# Shaping a nanobody against translation initiation factor IF-1

This site on IF-1 from the Patescibacteria group poses a problem of mixed chemistry. Lysines and arginines lie among hydrophobic side chains and backbone polar groups, so a binder must accommodate charge while finding enough surface to bury. None of the structures or effects described here has been checked by experiment; all are model predictions.

Target sequence: MSDQKQKEDGTIIDALPDTKFKVKLNDGREILAYLAGKMRINYIKVMIGDKVTLELSPDGTKGRIIFRK

Starting nanobody: QVQLQESGGGLVQAGGSLRLSCAASGGTFSDYSMGWFRQAPGKEREFVAASSRSGGSTYYADSVRGRFTISRDNAKNTVYLEMNSLKPEDTAVYYCAADNNDDDPLIDQDFANFWGQGTQVTVSS

Modelled complex:
Amino acid sequence: MSDQKQKEDGTIIDALPDTKFKVKLNDGREILAYLAGKMRINYIKVMIGDKVTLELSPDGTKGRIIFRK
Amino acid sequence: QVQLQESGGGLVQAGGSLRLSCAASGGTFSDYSMGWFRQAPGKEREFVAASSRSGGSTYYADSVRGRFTISRDNAKNTVYLEMNSLKPEDTAVYYCAADNNDDDPLIDQDFANFWGQGTQVTVSS
């Protein structure tokens, strides 16, 4: 199993309870995501419609938002 | 593949101190943010502390801030957790974790690439 994480671009399409988001990836997948710690500690906020870059978890089931475009 | 091995756990009286170590092998240690999580019986694993790849940024859970100190020695491929003023509620299995994030001091349980086997810390009242 690779120790590298995949990065994908997408658009926030829903804001969910507990500061989670649904992100539609450019390849069409919808994935549950939350802000990476670096974004939270720098008070960076996202909202529906924002374009974001996220890392996928090693099992591919979750995303960590690392950048707001 | 990175392998992580914790050591330094044990039994200590409240108010006491312990130093945990986590030695890494089988990879390039400097590529990873390193951190500590803990799990008490019947509870979910929780974040304790983390250090960026260089050691220049650190972050702590509120429950341990001011009492615990994370540090790393990239020459020895080792990360440390100095635990002072220990309380019974600090009793847990402590796990070391590695995350090759983009030099973010925080690591996330779901994204960590590698985990140690854990070392037991027991704080008696």
């Amino acid at each position: 199993m690779s120790d590298q994480k995949q990065k994908e671009d997408g658009t926030i399409i829903d804001a969910l309870p507990d500061t989670k988001f649904k992100v539609k990836l450019n390849d069409g997948r919808e994935i549950l995501a939350y802000l990476a710690g670096k974004m939270r500690i720098n008070y960076i906020k996202v909202m529906i419609g924002d374009k974001v870059t996220l890392e996928l978890s090693p099992d591919g089931t979750k995303g960590r938002i690392i950048f707001r475009k | 593949q990175v392998q992580l091995q914790e050591s330094g756990g044990g039994l200590v009286q409240a108010g006491g101190s312990l130093r945990l170590s986590c030695a890494a092998s089988g990879g390039t240690f400097s590529d990873y943010s390193m951190g500590w999580f803990r799990q008490a019986p019947g509870k979910e694993r929780e974040f304790v502390a983390a250090s960026s790849r260089s050691g220049g940024s650190t972050y702590y859970a509120d429950s341990v801030r001011g009492r615990f100190t994370i540090s790393r020695d990239n020459a020895k491929n080792t990360v440390y957790l100095e635990m002072n003023s220990l309380k019974p509620e600090d009793t847990a299995v402590y796990y070391c974790a590695a995350d090759n994030n983009d030099d973010d001091p925080l690591i996330d349980q779901d994204f960590a690439n590698f985990w140690g086997q854990g070392t037991q810390v027991t704080v008696s009242s």

Numbering runs sequentially along each chain, without an antibody scheme. Every mutation is in the nanobody, and each mutant is built on the running best. The starting design has no reliably modelled binding position.

## P105L

For P105L, predicted binding improves over the start. A pose emerges in which this CDR3 leucine grazes target Ile41 and Arg64. So little contact hardly explains the gain, and removing proline's backbone constraint may matter. This mutant becomes the running best.

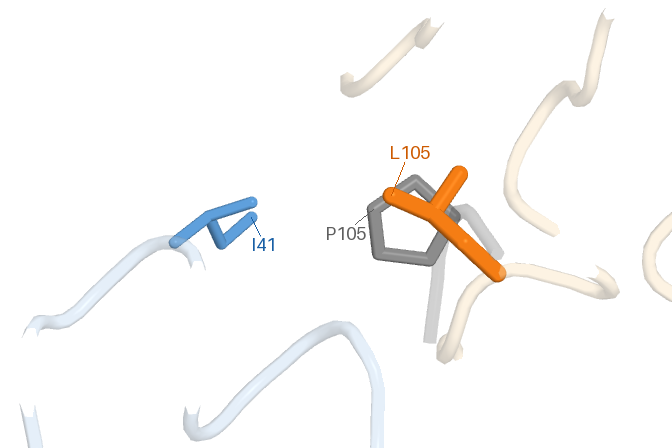
P105L near target Ile41, with the old binder laid onto the new pose, the old side chain gray, the new one orange and target residues blue. Throughout, dashed lines are the polar contacts of just the one model drawn; some don't hold up in repeat predictions, and the text doesn't count them.

## D99E + I107L + D108Y

Following D99E + I107L + D108Y, the nanobody is predicted to bind much more tightly. In CDR3, Glu99 keeps the aspartate's salt bridges to target Lys5 and Arg64 and adds packing on Lys5, though it approaches the like-charged Glu55. Leu107 rests against target Gly37 and Arg40, where isoleucine only brushed Arg40. Aspartate at 108 scarcely reached target Tyr34, whereas tyrosine covers Tyr34 and Leu35 and hydrogen-bonds to Arg40 and the Leu35 backbone.

The binder's Tyr59 also engages target Arg40 and Ile41, while contacts with target Asp3 disappear. Broader packing plausibly helps, but the credit cannot be divided. All three mutations are carried forward.

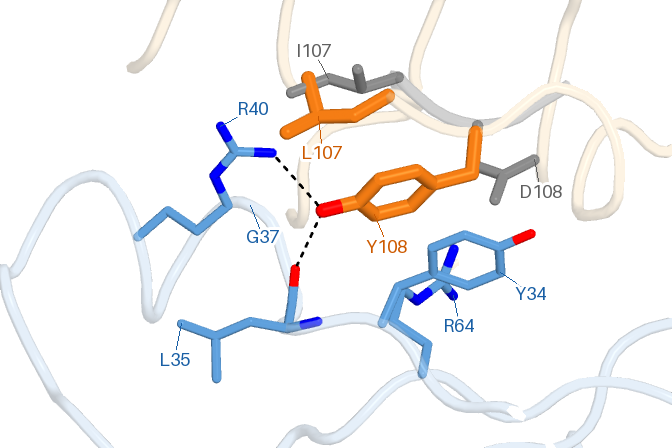
D108Y and I107L with target Tyr34, Leu35, Gly37, Arg40 and Arg64.

## Y108R

Predicted binding under Y108R is severely impaired. Arginine touches and hydrogen-bonds to target Tyr34 but loses the links to Leu35 and Arg40, and the binder's Tyr59 loses its Arg40 bond too. Added positive charge probably suits this basic neighborhood poorly. Tyr108 stays.

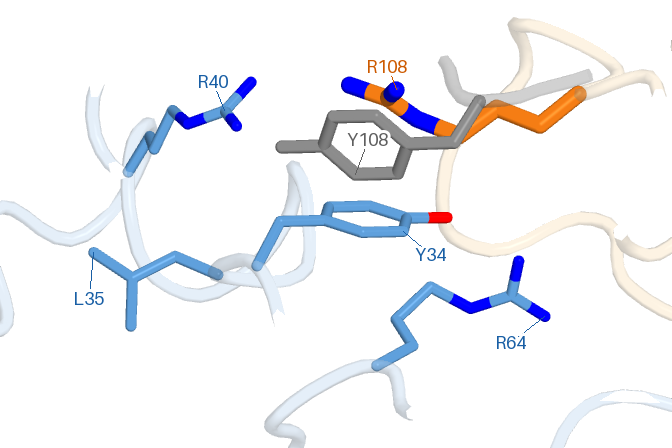
Y108R with target Tyr34, Leu35, Arg40 and Arg64.

## Y59L + L105V

With Y59L + L105V, predicted binding deteriorates sharply. Leucine at CDR2 position 59 still meets target Ile41 but gives up tyrosine's packing and hydrogen bond with Arg40. Val105 retains leucine's partners, although the binder's Asp104 and Leu107 lose hold of target Gly37. Either mutation could be responsible, and both are dropped.

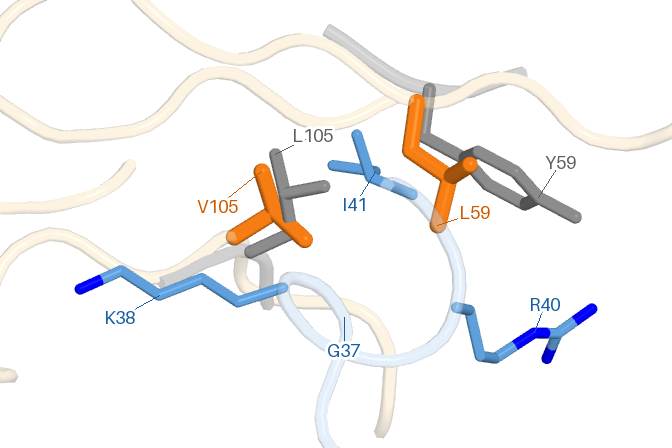
L105V and Y59L with target Gly37, Lys38, Arg40 and Ile41.

## Y59S + L107V + Y108R

Following Y59S + L107V + Y108R, binding is expected to be far weaker. The shorter Ser59 and Val107 make no lasting contact, and Arg108 keeps only packing on target Tyr34. The pose shifts, bringing target Asp3 into contact. Y108R is damaging alone, so the other two cannot be judged, and none is kept.

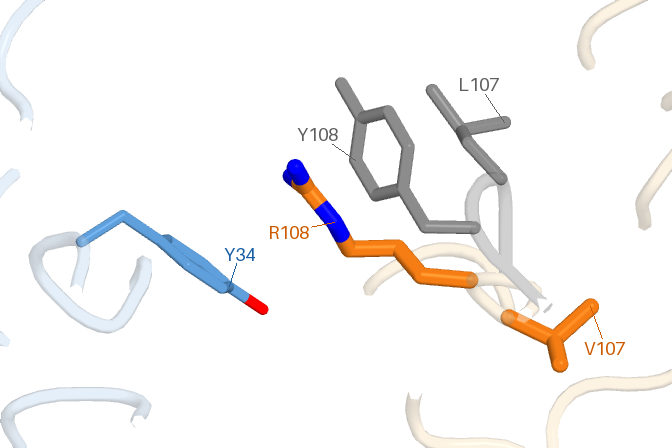
Y108R and L107V near target Tyr34, with the old binder laid onto the new pose.

## D104W + L105Q + D110Q

Modelled binding under D104W + L105Q + D110Q is greatly impaired, and no dependable pose remains. In the running best, Asp104 hydrogen-bonds to the backbone of target Gly37 and Lys38, Leu105 lies against Gly37 and Ile41, and Asp110 pairs with Lys62. Removing two acids and a hydrophobic side chain likely sacrifices too much complementarity. The mutant is discarded.

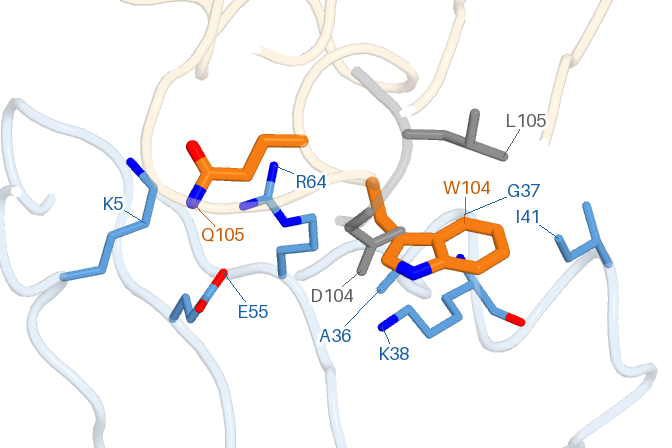
D104W and L105Q laid onto the earlier pose, with target Lys5, Ala36, Gly37, Lys38, Ile41, Glu55 and Arg64.

## N113D

For N113D, predicted binding is essentially unchanged. The CDR3 asparagine skims target Lys5 and Pro58, while aspartate forms a salt bridge to Lys5. That lysine already pairs with the binder's Glu99, so another acid may add little. Asn113 stays.

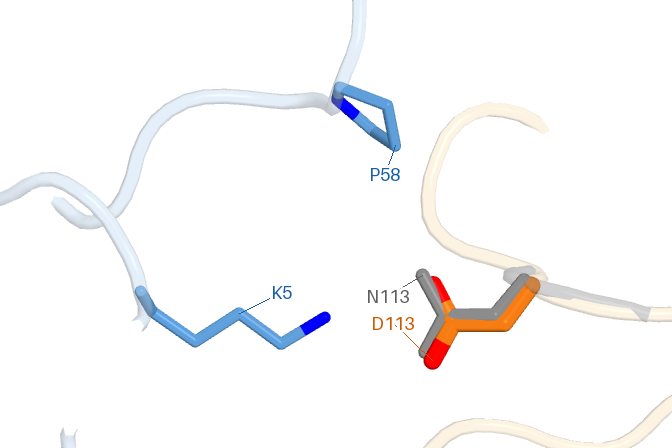
N113D with target Lys5 and Pro58.

## N100R

Following N100R, the nanobody should bind about as tightly as the running best in the model. Both residues hydrogen-bond to target Lys5 through their backbone, which probably explains the tolerance. Asn100 is retained.

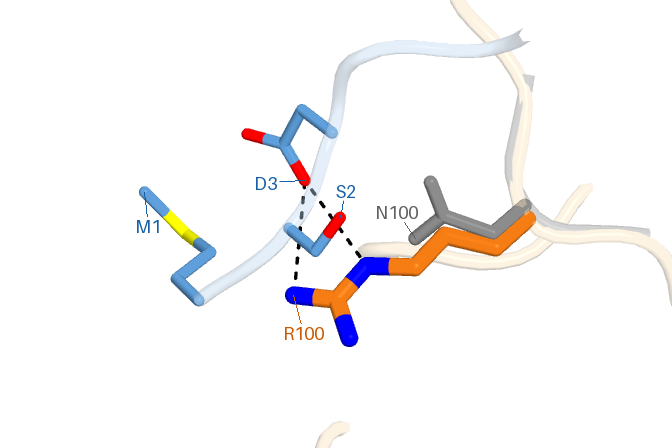
N100R with target Met1, Ser2 and Asp3.

## Y108F

Predicted binding under Y108F is badly impaired. Phenylalanine lacks only the hydroxyl, yet it keeps none of tyrosine's contacts. The pose moves and the binder's Tyr59 leaves target Arg40 and Ile41, despite new salt bridges elsewhere. A ring here may need a polar anchor to sit properly. The mutation is rejected.

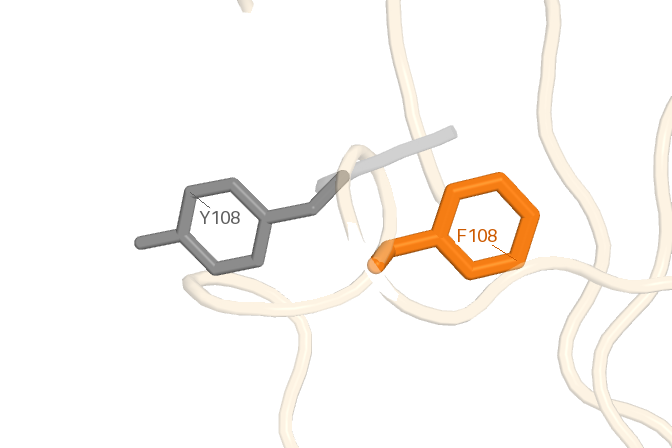
Y108F with the old binder laid onto the new pose and no target residue close enough to draw.

## N101Q + A112I

With N101Q + A112I, predicted binding deteriorates greatly and the pose becomes uncertain. Both CDR3 positions were marginal, Asn101 brushing target Lys5 and Arg64, and Ala112 brushing Pro58. These contacts do not explain the loss, though extra bulk might disturb the loop. Neither is kept.

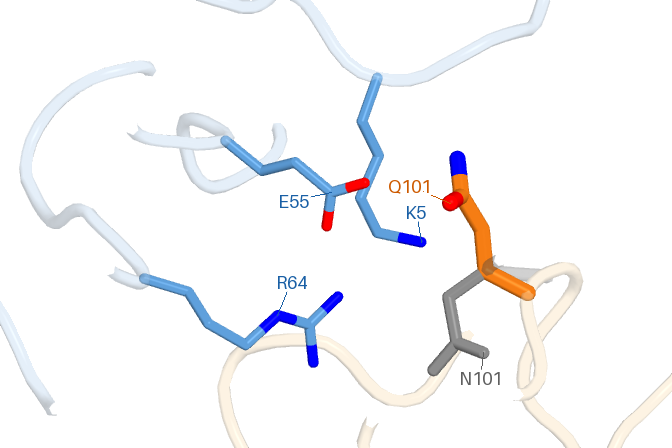
N101Q with target Lys5, Glu55 and Arg64.

## S57E + L107Q

Following S57E + L107Q, the nanobody is predicted to bind less tightly. In CDR2, Glu57 packs against target Gly37 and Ile41, where serine hardly reached Ile41. Gln107 trades leucine's packing for contact with target Tyr34 and a hydrogen bond to Arg40. The pose shifts and the binder's Tyr59 disengages, apparently outweighing the gains. Both are set aside.

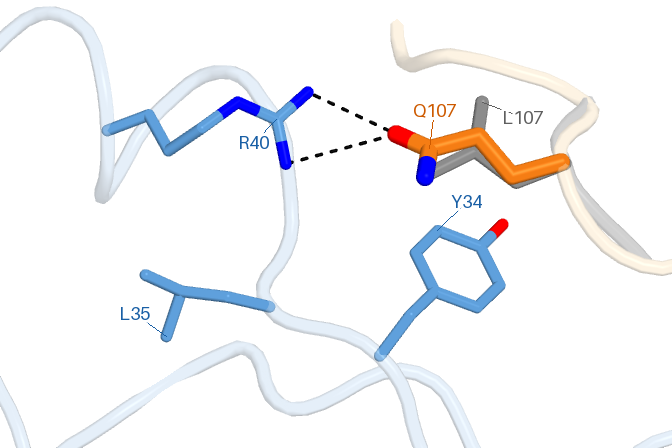
L107Q with target Tyr34, Leu35 and Arg40, the old binder laid onto the new pose.

## D103L

Computed binding under D103L is strongly impaired. Either side chain only grazes target Lys38, but the binder's neighboring Asp102, Asp104 and Leu105 lose contacts with Lys38 or Gly37. The aspartate may support the loop's shape or its attraction to this basic helix, and it stays.

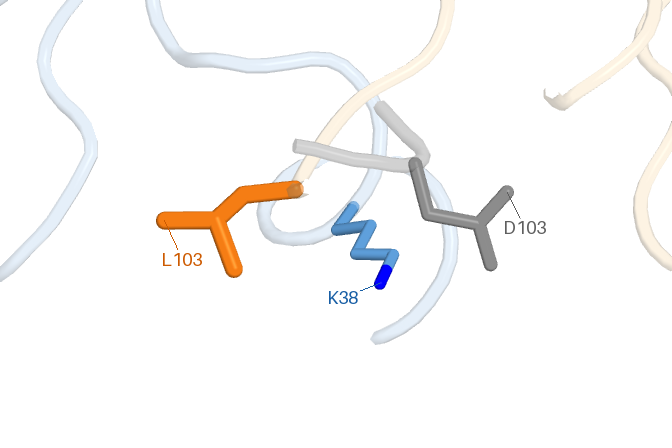
D103L with target Lys38.

## N100Y + D110A + F111D

For N100Y + D110A + F111D, predicted binding falls steeply, with no trustworthy pose. Alanine cannot replace Asp110's salt bridge to target Lys62. Aspartate removes the Phe111 ring, which nestles among target Tyr34, Leu56, Ser57, Lys62, Gly63 and Arg64. Putting charge into that snug site is a likely cause, but it is not isolated from the other mutations. None is kept.

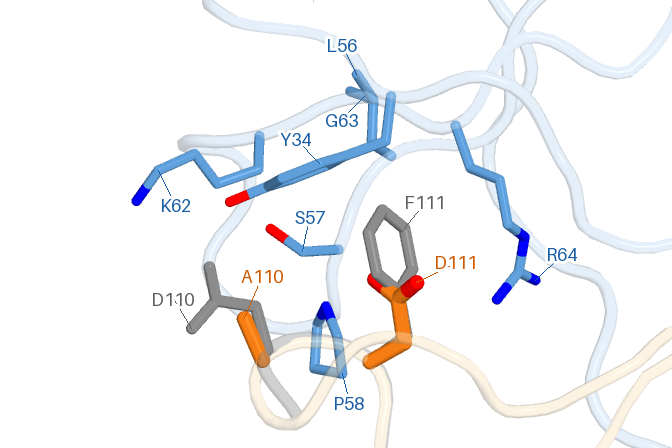
F111D and D110A laid onto the earlier pose, with target Tyr34, Leu56, Ser57, Pro58, Lys62, Gly63 and Arg64.

## Y108G

Following Y108G, the nanobody is expected to bind about as tightly as the running best. Tyrosine's contacts vanish, but glycine's backbone hydrogen-bonds to target Tyr34, and the binder's Leu107 now packs there too. Tyrosine is therefore dispensable in the model. Glycine perhaps lets the loop compensate in a way that arginine and phenylalanine do not. With no clear gain, Tyr108 stays.

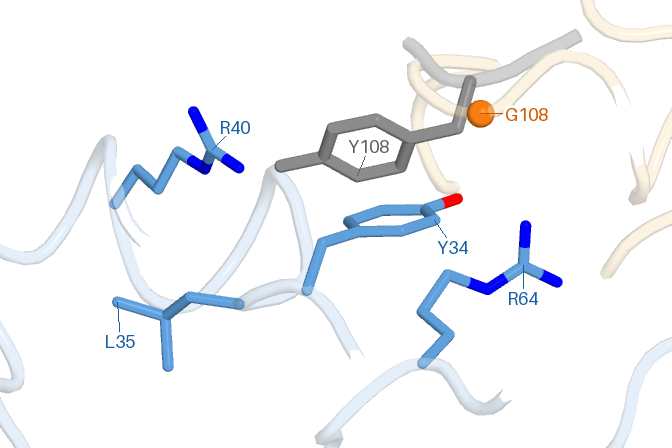
Y108G with target Tyr34, Leu35, Arg40 and Arg64.

## L107K

Predicted binding under L107K is impaired. Leucine's packing on target Gly37 and Arg40 gives way to a positive charge beside Arg40. Repulsion plausibly drives the accompanying pose shift, which detaches the binder's Tyr59. Leu107 is retained.

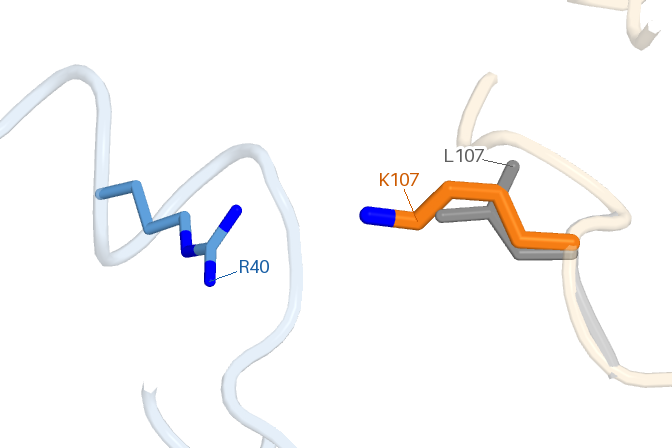
L107K with target Arg40, the old binder laid onto the new pose.

## S33A + N101V

For S33A + N101V, predicted binding improves. CDR1 position 33 makes no stable contact either way, while Val101 packs on target Lys5, which asparagine only skimmed. The binder's Asp104 gains a salt bridge to target Arg64 and replaces Glu99 as the acid near Glu55. Valine may suit lysine's hydrocarbon stem, though an indirect effect of Ala33 remains possible. This mutant becomes the running best.

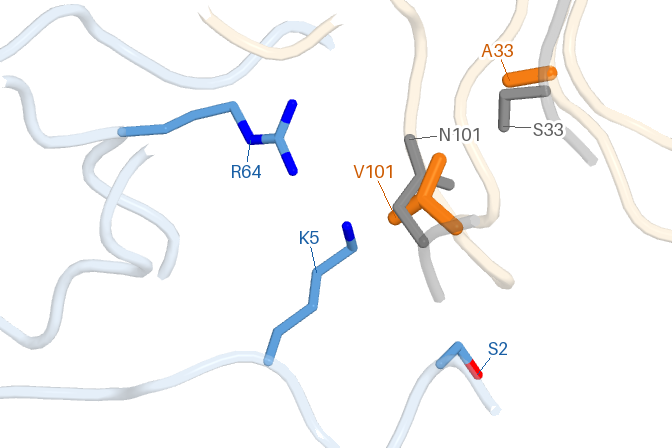
N101V and S33A with target Ser2, Lys5 and Arg64.

## T58W + Y108L

Following T58W + Y108L, binding is predicted to be far weaker, with no reliable pose. Leucine cannot make tyrosine's side-chain hydrogen bonds, and bulky tryptophan replaces a CDR2 threonine that had no persistent target contact. Their effects cannot be separated, and both are dropped.

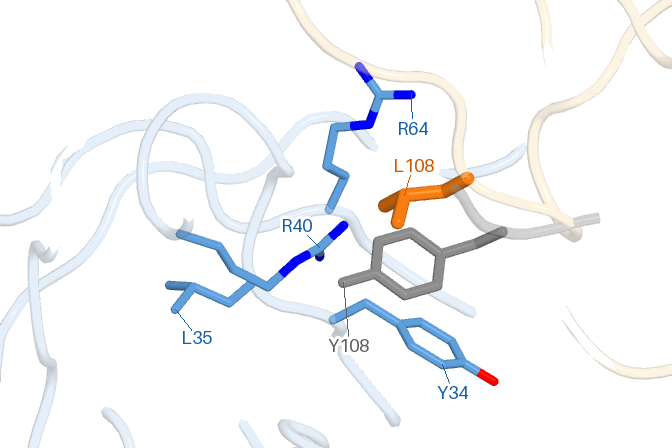
Y108L with target Tyr34, Leu35, Arg40 and Arg64.

## The resulting design

The best design carries S33A + D99E + N101V + P105L + I107L + D108Y. Its interface is confidently modelled, and its predicted binding is far better than the start's.

Final sequence: QVQLQESGGGLVQAGGSLRLSCAASGGTFSDYAMGWFRQAPGKEREFVAASSRSGGSTYYADSVRGRFTISRDNAKNTVYLEMNSLKPEDTAVYYCAAENVDDDLLLYQDFANFWGQGTQVTVSS

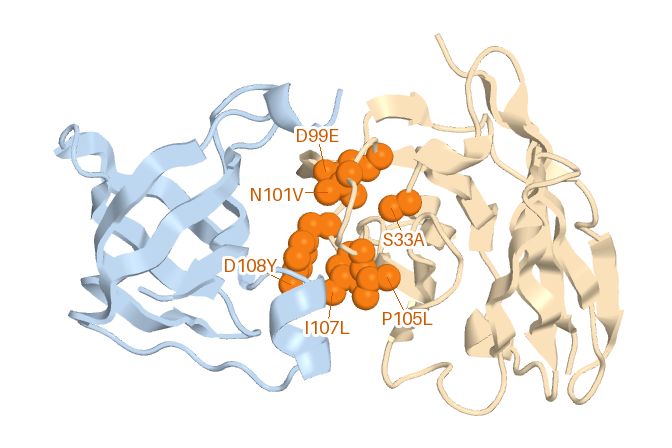
The final complex, with the target pale blue, the binder pale orange and side chains that differ from the start as orange spheres.

## What this target wants

The predictions favor a CDR3 that combines placed acids with close packing. Binder Glu99 pairs with target Lys5 and Arg64, Asp104 with Arg64 and the Gly37–Lys38 backbone, and Asp110 with Lys62. Nonpolar Val101 covers Lys5, leucines at 105 and 107 lie along the target's Gly37–Ile41 helical stretch, and Phe111 fills the site beside Tyr34. Binder Tyr59 and Tyr108 both pack and hydrogen-bond, converging on target Arg40, although glycine is tolerated at 108. Several of these preferences rest on combined mutations.

The predictions argue against positive charge at binder positions 107 and 108, phenylalanine at 108, and leucine in place of Asp103, however peripheral it looks. An extra salt bridge alone promises little, and new contacts that come with dislodging Tyr59 from Arg40 consistently accompany weaker predicted binding.